# Nanobody mutations at the interface with the RNA-binding protein KhpA

## The starting design

The target was the RNA-binding protein KhpA from the Terrabacteria group, and the sequence used may represent one domain of it. The binder was a nanobody (VHH) of 125 residues. All structures and outcomes described here came from a structure prediction model and may not reflect real binding.

Target sequence: MAEVNYENLVIELIKPLVTHPGDVKATSSTEDDKVLVKVKVNQDDLGRVIGKKGRVASAIRTLAHAVAIRQKQNVDIEFSADEESSN

Starting nanobody: QVQLVESGGGVVQTGDSLMLSCTVSGHTLSDYGVGWFRQTPRKQREFVAAIIWDTGIKIYGNSVKGRFTVSRDNAKNMVYLRMNSLKPEDTAVYFCAVWNLDNLLGLLSSSYKYWGQGTQVTVSS

Predicted complex (target, then binder):
Amino acid sequence: MAEVNYENLVIELIKPLVTHPGDVKATSSTEDDKVLVKVKVNQDDLGRVIGKKGRVASAIRTLAHAVAIRQKQNVDIEFSADEESSN
Amino acid sequence: QVQLVESGGGVVQTGDSLMLSCTVSGHTLSDYGVGWFRQTPRKQREFVAAIIWDTGIKIYGNSVKGRFTVSRDNAKNMVYLRMNSLKPEDTAVYFCAVWNLDNLLGLLSSSYKYWGQGTQVTVSS
């Protein structure tokens, strides 16, 4: 059974959407079957990652959740933006 | 029309925790986010944290990462900001604000249509 790297999944979904792909970072933690993925993007890219009506962020979460269901896990995603690195 | 009322501010000591509340009046927050900003007399309003109403997805500014938590209560139309490990530099007037998610050009204060009156948080050293 292939292991799922939720950090890499989320990073690879986001990198094509942003203008600062080198600033896209993710960490995850797992307790029991609950996975929390913390995503950091450049502040200039946060709007692209959220999208109109929040639809991009919702889509990213939905895809991660669909993968997590196959692994019998729950996943949630948080976003942060580094205001000090905006250009 | 949307109205916002902040509460929970006060004077605390360095290292303390405090929870701010924002009561949002209106029939629907669909397509909206609720954000927290803070302002001191010498600086522009700084983004603190936000939550997308429909999904609960949370967004944080870098200066408060790991110390503050935003959350919501759908039944009460309330948004909360839990502030832990408070520092003197967290001293500010804290505002909650609503933005239409169609206007997500960063987290600039100009993207927010409705604002509360603010609540003062003062952190003593």
């Amino acid at each position: 059974m292939a292991e799922v790297n939720y950090e890499n999944l989320v990073i690879e979904l986001i990198k094509p959407l942003v203008t600062h792909p080198g600033d896209v970072k993710a960490t995850s933690s797992t307790e029991d079957d609950k996975v929390l993925v913390k995503v950091k993007v450049n502040q200039d890219d946060l709007g692209r990652v959220i999208g109109k009506k929040g639809r991009v962020a919702s889509a990213i979460r939905t895809l991660a959740h669909a993968v997590a269901i196959r692994q019998k896990q729950n996943v949630d995603i948080e976003f942060s933006a580094d205001e000090e690195s905006s250009n | 029309q949307v109205q916002l009322v902040e509460s929970g501010g006060g004077v605390v000591q360095t290292g303390d925790s405090l929870m701010l509340s924002c009561t949002v009046s209106g029939h629907t927050l669909s397509d909206y986010g609720v954000g927290w900003f803070r302002q001191t007399p010498r600086k522009q309003r700084e983004f603190v944290a936000a939550i997308i109403w429909d999904t609960g997805i949370k967004i944080y500014g870098n200066s408060v990462k790991g110390r503050f938590t935003v959350s919501r209560d759908n039944a009460k139309n309330m948004v909360y900001l839990r502030m832990n490990s408070l520092k003197p530099e967290d001293t500010a007037v804290y505002f909650c604000a609503v933005w239409n998610l169609d206007n997500l050009l960063g987290l600039l204060s100009s993207s927010y249509k409705y604002w509360g009156q603010g609540t003062q948080v003062t952190v003593s050293s």

The starting design did not settle into a reliable position on the target, so none of its residues could be assigned contacts. It served as the first baseline, meaning the best design so far, on which each mutant was built and against which it was compared. Residues are numbered sequentially along each chain, not by an antibody numbering scheme, and all mutations were in the nanobody.

## Positions across the CDR loops

K58E reversed the charge of a CDR2 lysine that had no defined partner. The mutant was predicted to bind more weakly. Its placement remained uncertain, so the result suggested only that an acid was unwelcome here.

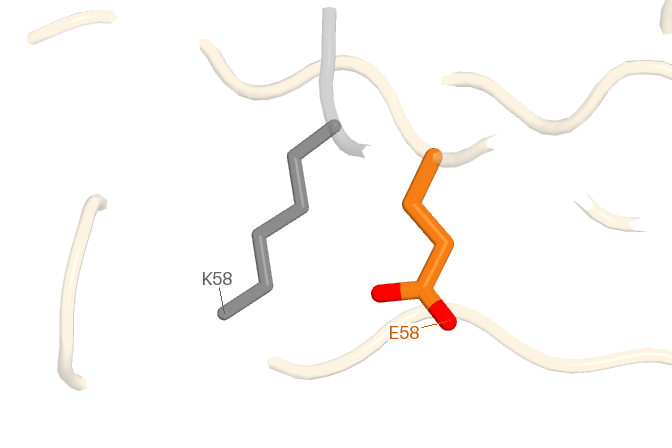
Close-up of K58E, with the old side chain in gray and the new one in orange; target residues, blue in these close-ups, are too distant to be drawn here. Dashes in these pictures mark polar contacts in a single prediction; the text counts only contacts that most of the models share.

I52D replaced a branched hydrophobic residue in CDR2, also without assigned contacts, with a short acidic one. Computed binding went down. No dependable pose emerged, and the loss could not be traced to a particular interaction.

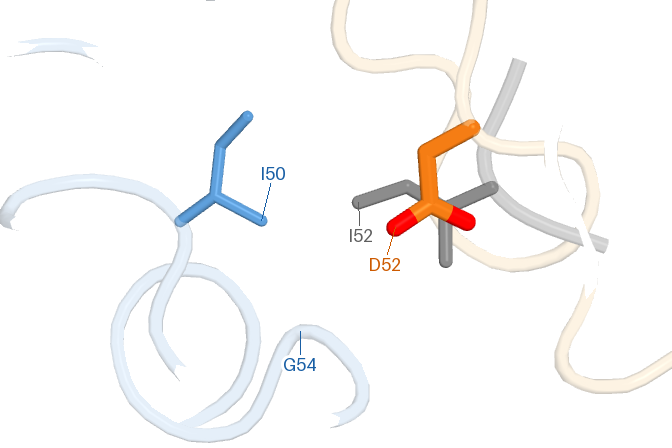
Close-up of I52D with target residues I50 and G54.

G56Q added a polar side chain at a CDR2 glycine with no established contacts. It underperformed in silico, and the binding mode stayed unresolved. Glycine permits backbone turns that other residues disfavor, so the loop's own shape may have suffered.

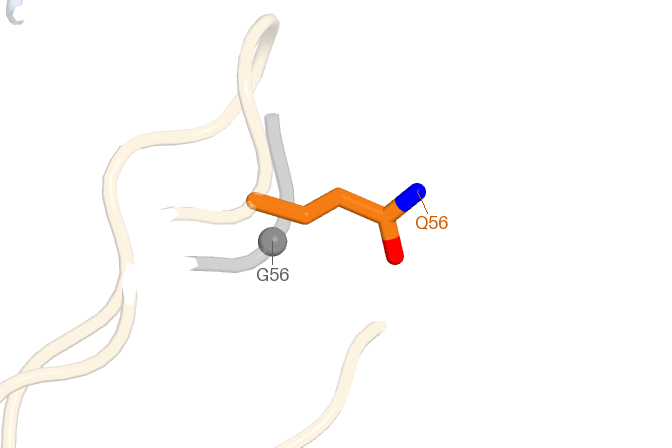
Close-up of G56Q, with no target residue near enough to be drawn.

I52N put a neutral amide in place of the CDR2 isoleucine, whose partners were still unknown. This mutant ranked worse and gave no trustworthy pose. Since aspartate and asparagine both lowered the ranking, loss of the hydrophobic side chain was a likelier cause than charge alone.

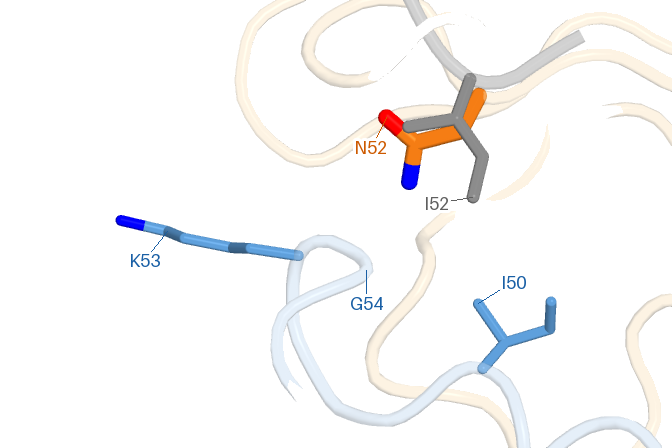
Close-up of I52N with target residues I50, K53 and G54.

D31Q removed the charge from a CDR1 aspartate that had no assigned partner. Computed binding was essentially unchanged, and the baseline was kept. The nanobody's position was still undefined, leaving the role of this charge open.

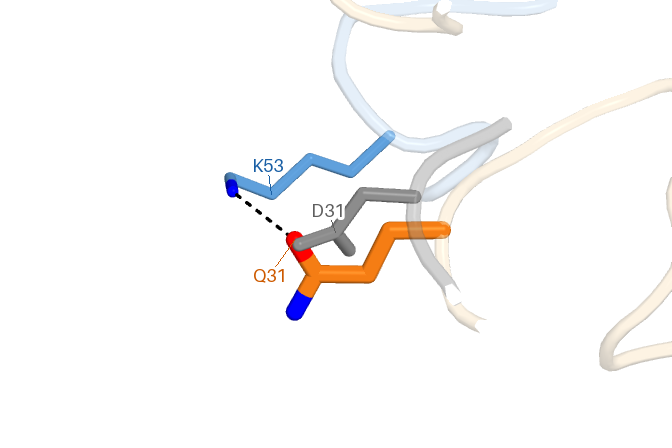
Close-up of D31Q with target residue K53.

D102Q made the same exchange in CDR3, at another aspartate without defined contacts. The mutant was predicted to bind worse. It too lacked a settled orientation, so no contact accounted for the decline.

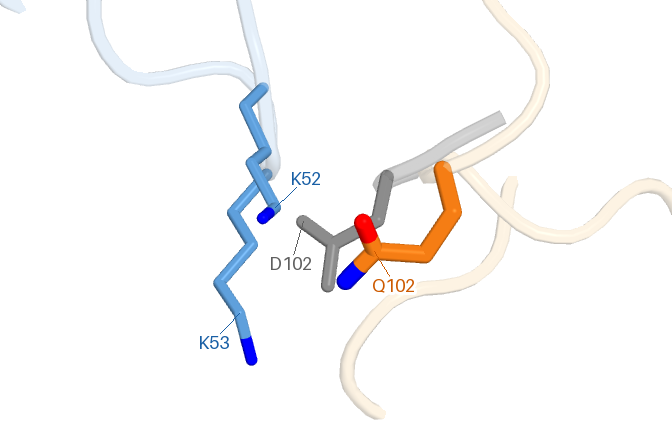
Close-up of D102Q with target residues K52 and K53.

D102S replaced that aspartate, still without a known partner, with a small hydroxyl side chain. Computed binding went down, again with no reliable pose. The decline with both a longer and a smaller neutral residue suggested that the carboxylate was useful.

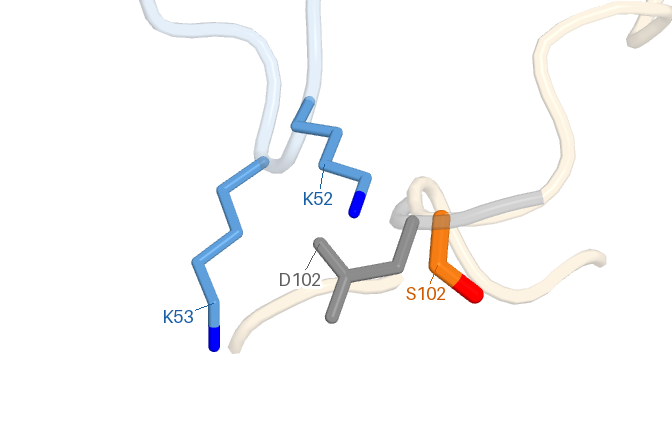
Close-up of D102S with target residues K52 and K53.

I57L moved the branch point of a hydrophobic CDR2 side chain whose contacts were undetermined. The mutant ranked worse. Its placement was uncertain, but because the two residues are isomers, shape or backbone preference probably mattered.

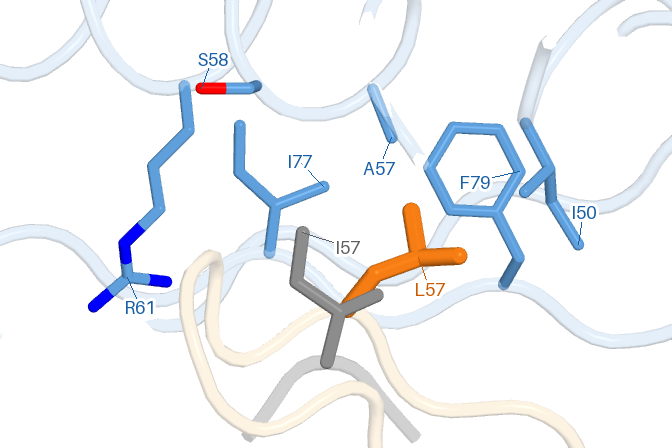
Close-up of I57L with target residues I50, A57, S58, R61, I77 and F79.

D31W introduced a large aromatic ring in place of the CDR1 aspartate, which still had no assigned contacts. It underperformed in silico and yielded no credible pose. As glutamine had been tolerated, the ring's bulk or hydrophobicity was the more plausible cause.

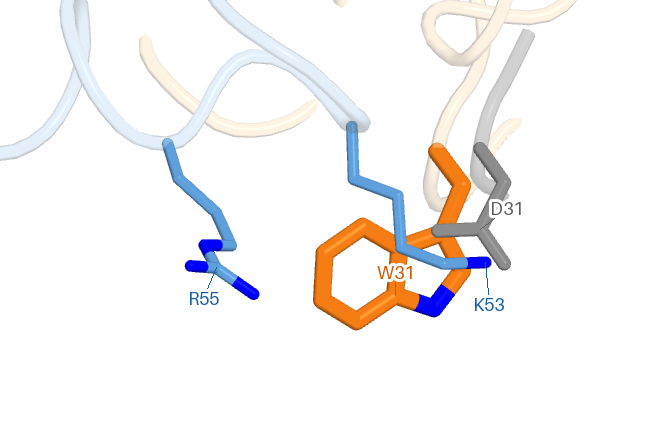
Close-up of D31W with target residues K53 and R55.

K58R exchanged the CDR2 lysine, which had no defined partner, for another basic residue. The mutant was predicted to bind more tightly and became the baseline. The complex now had a well-defined pose, in which R58 formed salt bridges with target D76 and E78 and a backbone-to-backbone hydrogen bond with target F79. Arginine's longer reach and broad guanidinium group probably engaged the two acids better than lysine could. This acidic strand would also be consistent with the decline seen for K58E.

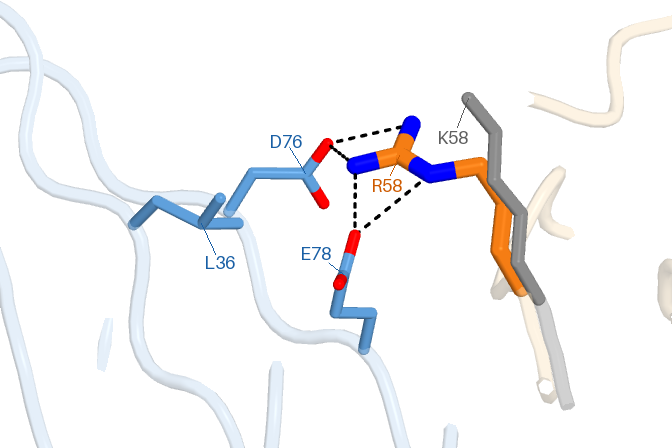
Close-up of K58R with target residues L36, D76 and E78.

## The CDR3 loop

L101A, made on the K58R baseline, shortened a leucine that lay against target K53. Computed binding went up sharply, and the mutation was carried forward. A101 still touched K53 and added a hydrogen bond between their backbones. Nanobody I52 also came to rest on K53, D102 formed a salt bridge with it, and L105 reached target L46. Meanwhile, nanobody D31 lost its packing on K53, and L107 lost its contact with target A81. The smaller side chain probably let the target loop approach closely enough for the backbones to pair.

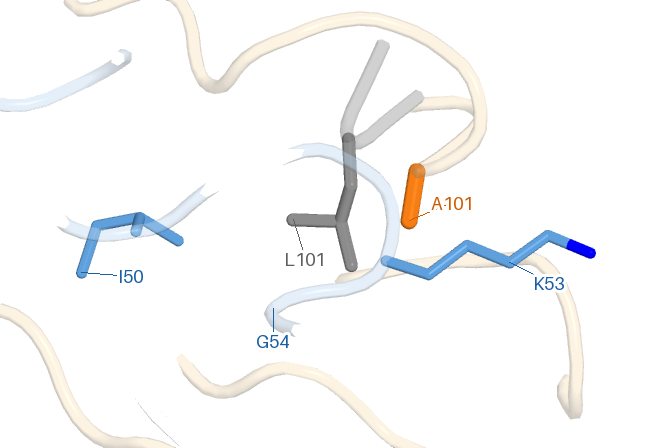
Close-up of L101A with target residues I50, K53 and G54.

G106F placed an aromatic ring at a glycine that made no consistent contact with the target. The mutant was predicted to bind much more tightly and became the new baseline. F106 lay against target L46, G47 and I50, probably covering a hydrophobic helix surface that glycine had left underused. Nanobody D31 and D102 both gained packing on target K53. The salt bridge from D102 to K53 and the contact of nanobody L105 with L46 disappeared, losses that the ring apparently outweighed.

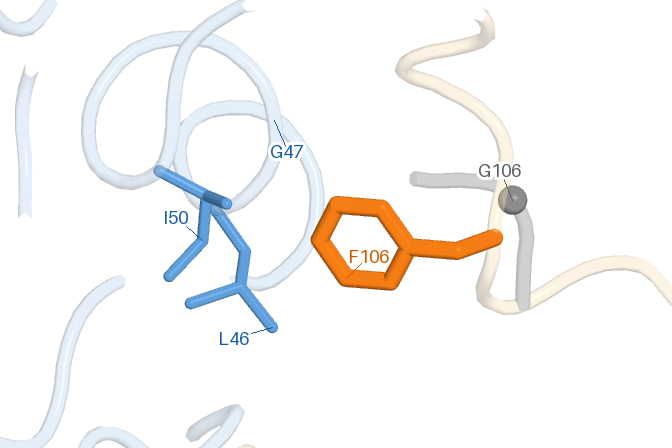
Close-up of G106F with target residues L46, G47 and I50.

L104F enlarged a leucine that rested on target G47, G51 and K52. The mutant ranked worse. F104 kept only the contact with G47, and nanobody D31 no longer packed against target K53. The rigid ring probably followed this glycine-rich surface less closely than leucine did.

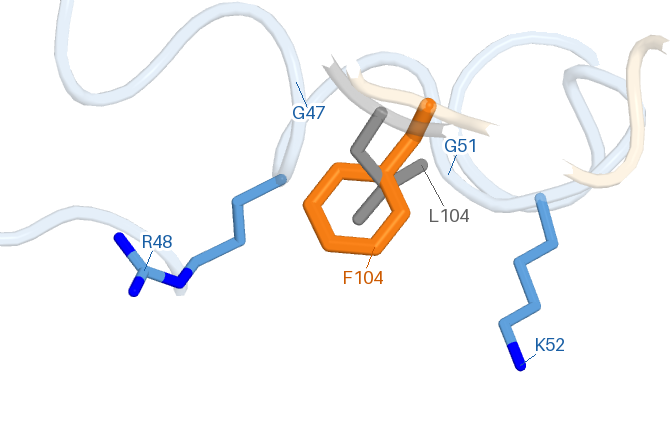
Close-up of L104F with target residues G47, R48, G51 and K52.

L104D put an acid in place of the same leucine, which spanned target G47, G51 and K52. Predicted binding was weaker. D104 touched only G47 and formed no salt bridge with K52, while nanobody A101 and D102 lost their packing on target K53. Both mutants at this position gave up the same part of the target loop, suggesting that leucine's size and shape suited it.

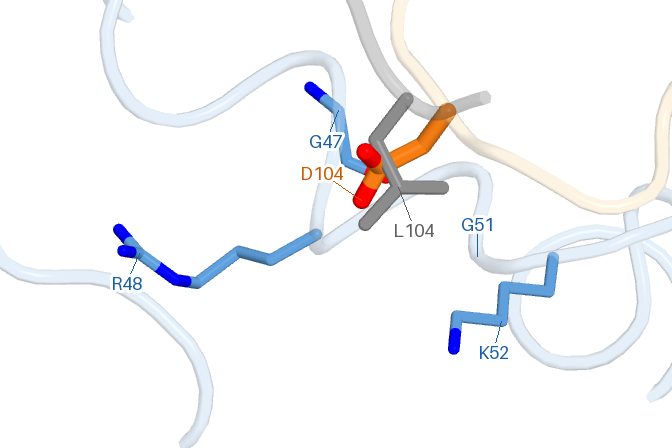
Close-up of L104D with target residues G47, R48, G51 and K52.

F106D replaced the ring covering target L46, G47 and I50 with a carboxylate. Computed binding went down steeply. D106 held no stable contact, and the neighboring interactions returned to the pattern seen with glycine. Nanobody D102 regained its salt bridge with target K53 and L105 its contact with target L46, while D31 and D102 lost their packing on K53. A short charged side chain was presumably unable to cover the nonpolar patch, and the restored salt bridge did not compensate.

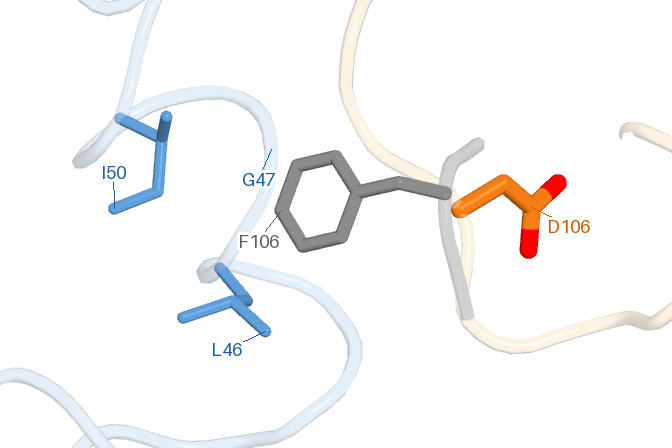
Close-up of F106D with target residues L46, G47 and I50.

## CDR2 positions 58 and 59

I59T substituted a smaller, polar residue for an isoleucine that contacted target L46 and I50. The mutant underperformed in silico. T59 retained I50 but lost L46, and nanobody F106 lost its contact with target G47. I59 and F106 shared the same hydrophobic patch, so shrinking one probably loosened the fit of both.

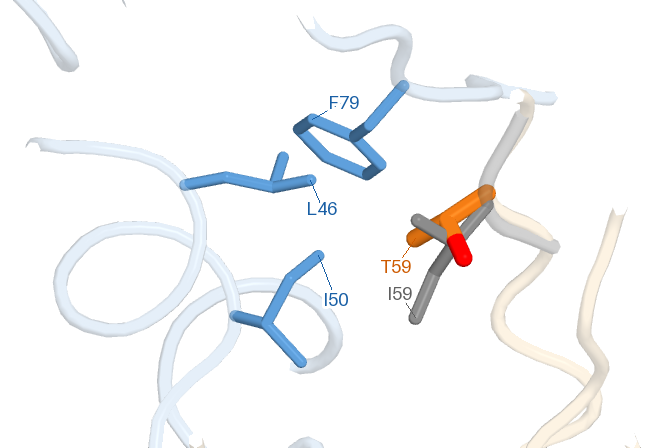
Close-up of I59T with target residues L46, I50 and F79.

R58N shortened and neutralized the arginine, which formed salt bridges with target D76 and E78, packed against E78 and hydrogen-bonded to the F79 backbone. The mutant was predicted to bind worse. N58 preserved only the backbone hydrogen bond. The decline therefore pointed to the arginine side chain, with its charge and reach, as a contributor beyond the main-chain pairing.

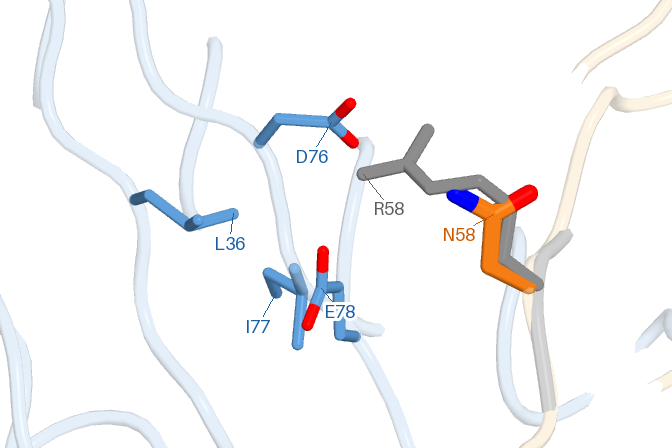
Close-up of R58N with target residues L36, D76, I77 and E78.

I59F introduced an aromatic ring in place of the isoleucine lying on target L46 and I50. It ranked worse. F59 touched target I50 and F79 but not L46, while nanobody I57 gained a contact with target S58. Threonine and phenylalanine both lost L46, suggesting that this contact mattered and that extra packing elsewhere did not replace it.

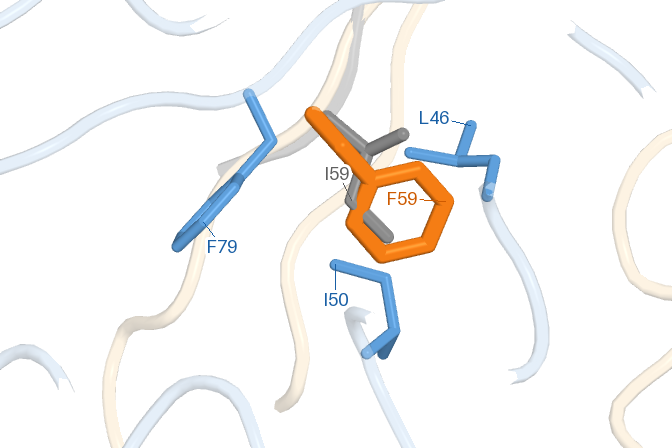
Close-up of I59F with target residues L46, I50 and F79.

## The interface as a whole

The best design was K58R+L101A+G106F. It ranked far better than the starting nanobody, and its interface was predicted with confidence.

Final nanobody: QVQLVESGGGVVQTGDSLMLSCTVSGHTLSDYGVGWFRQTPRKQREFVAAIIWDTGIRIYGNSVKGRFTVSRDNAKNMVYLRMNSLKPEDTAVYFCAVWNADNLLFLLSSSYKYWGQGTQVTVSS

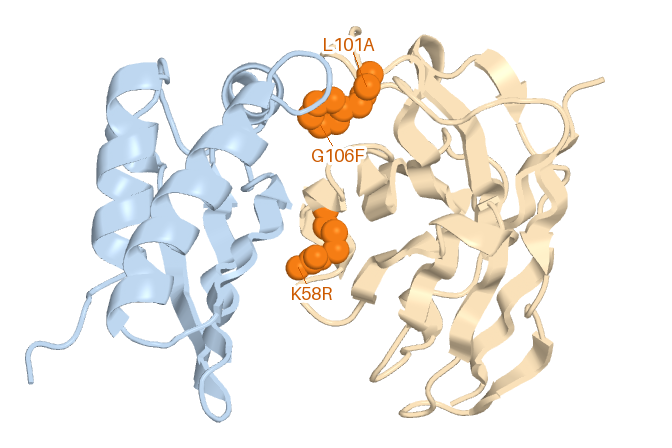
The whole final complex, with the target in pale blue, the nanobody in pale orange and the side chains that differ from the start as orange spheres.

The predictions favored a binder that engaged three neighboring regions of KhpA. Along the target strand from D76 to A81, they favored arginine at nanobody position 58 to meet D76 and E78, over lysine, asparagine or glutamate. Backbone hydrogen bonds from R58 and the framework residue Y60 also anchored this edge, although Y60 was never varied.

On the helical surface, the predictions favored hydrophobic side chains of matching shape. Nanobody F106 and I59 covered target L46 and I50, L104 extended from target G47 to G51 and K52, and I57 lay on target A57, R61 and F79. Nanobody L107 and T55, neither of them varied, added contacts with target Q43 and L46 and with target S58 and R61, respectively.

Around target K53, they favored a small residue, alanine, at nanobody position 101, where the backbones could pair, along with isoleucine at 52 and aspartate at 102. Nanobody D31 formed a salt bridge with K53 in the final model, although glutamine had been tolerated there in the starting design.

The predictions disfavored acids at nanobody positions 58, 104 and especially 106, a polar residue at 59, and aromatic rings at 59 and 104. With less certainty, because no pose was defined, they also argued against polar residues at 52, tryptophan at 31, leucine at 57 and the loss of G56 or D102. An added ring helped where it covered the hydrophobic helix from a position that had made no steady contact, but not where an aliphatic side chain already fitted.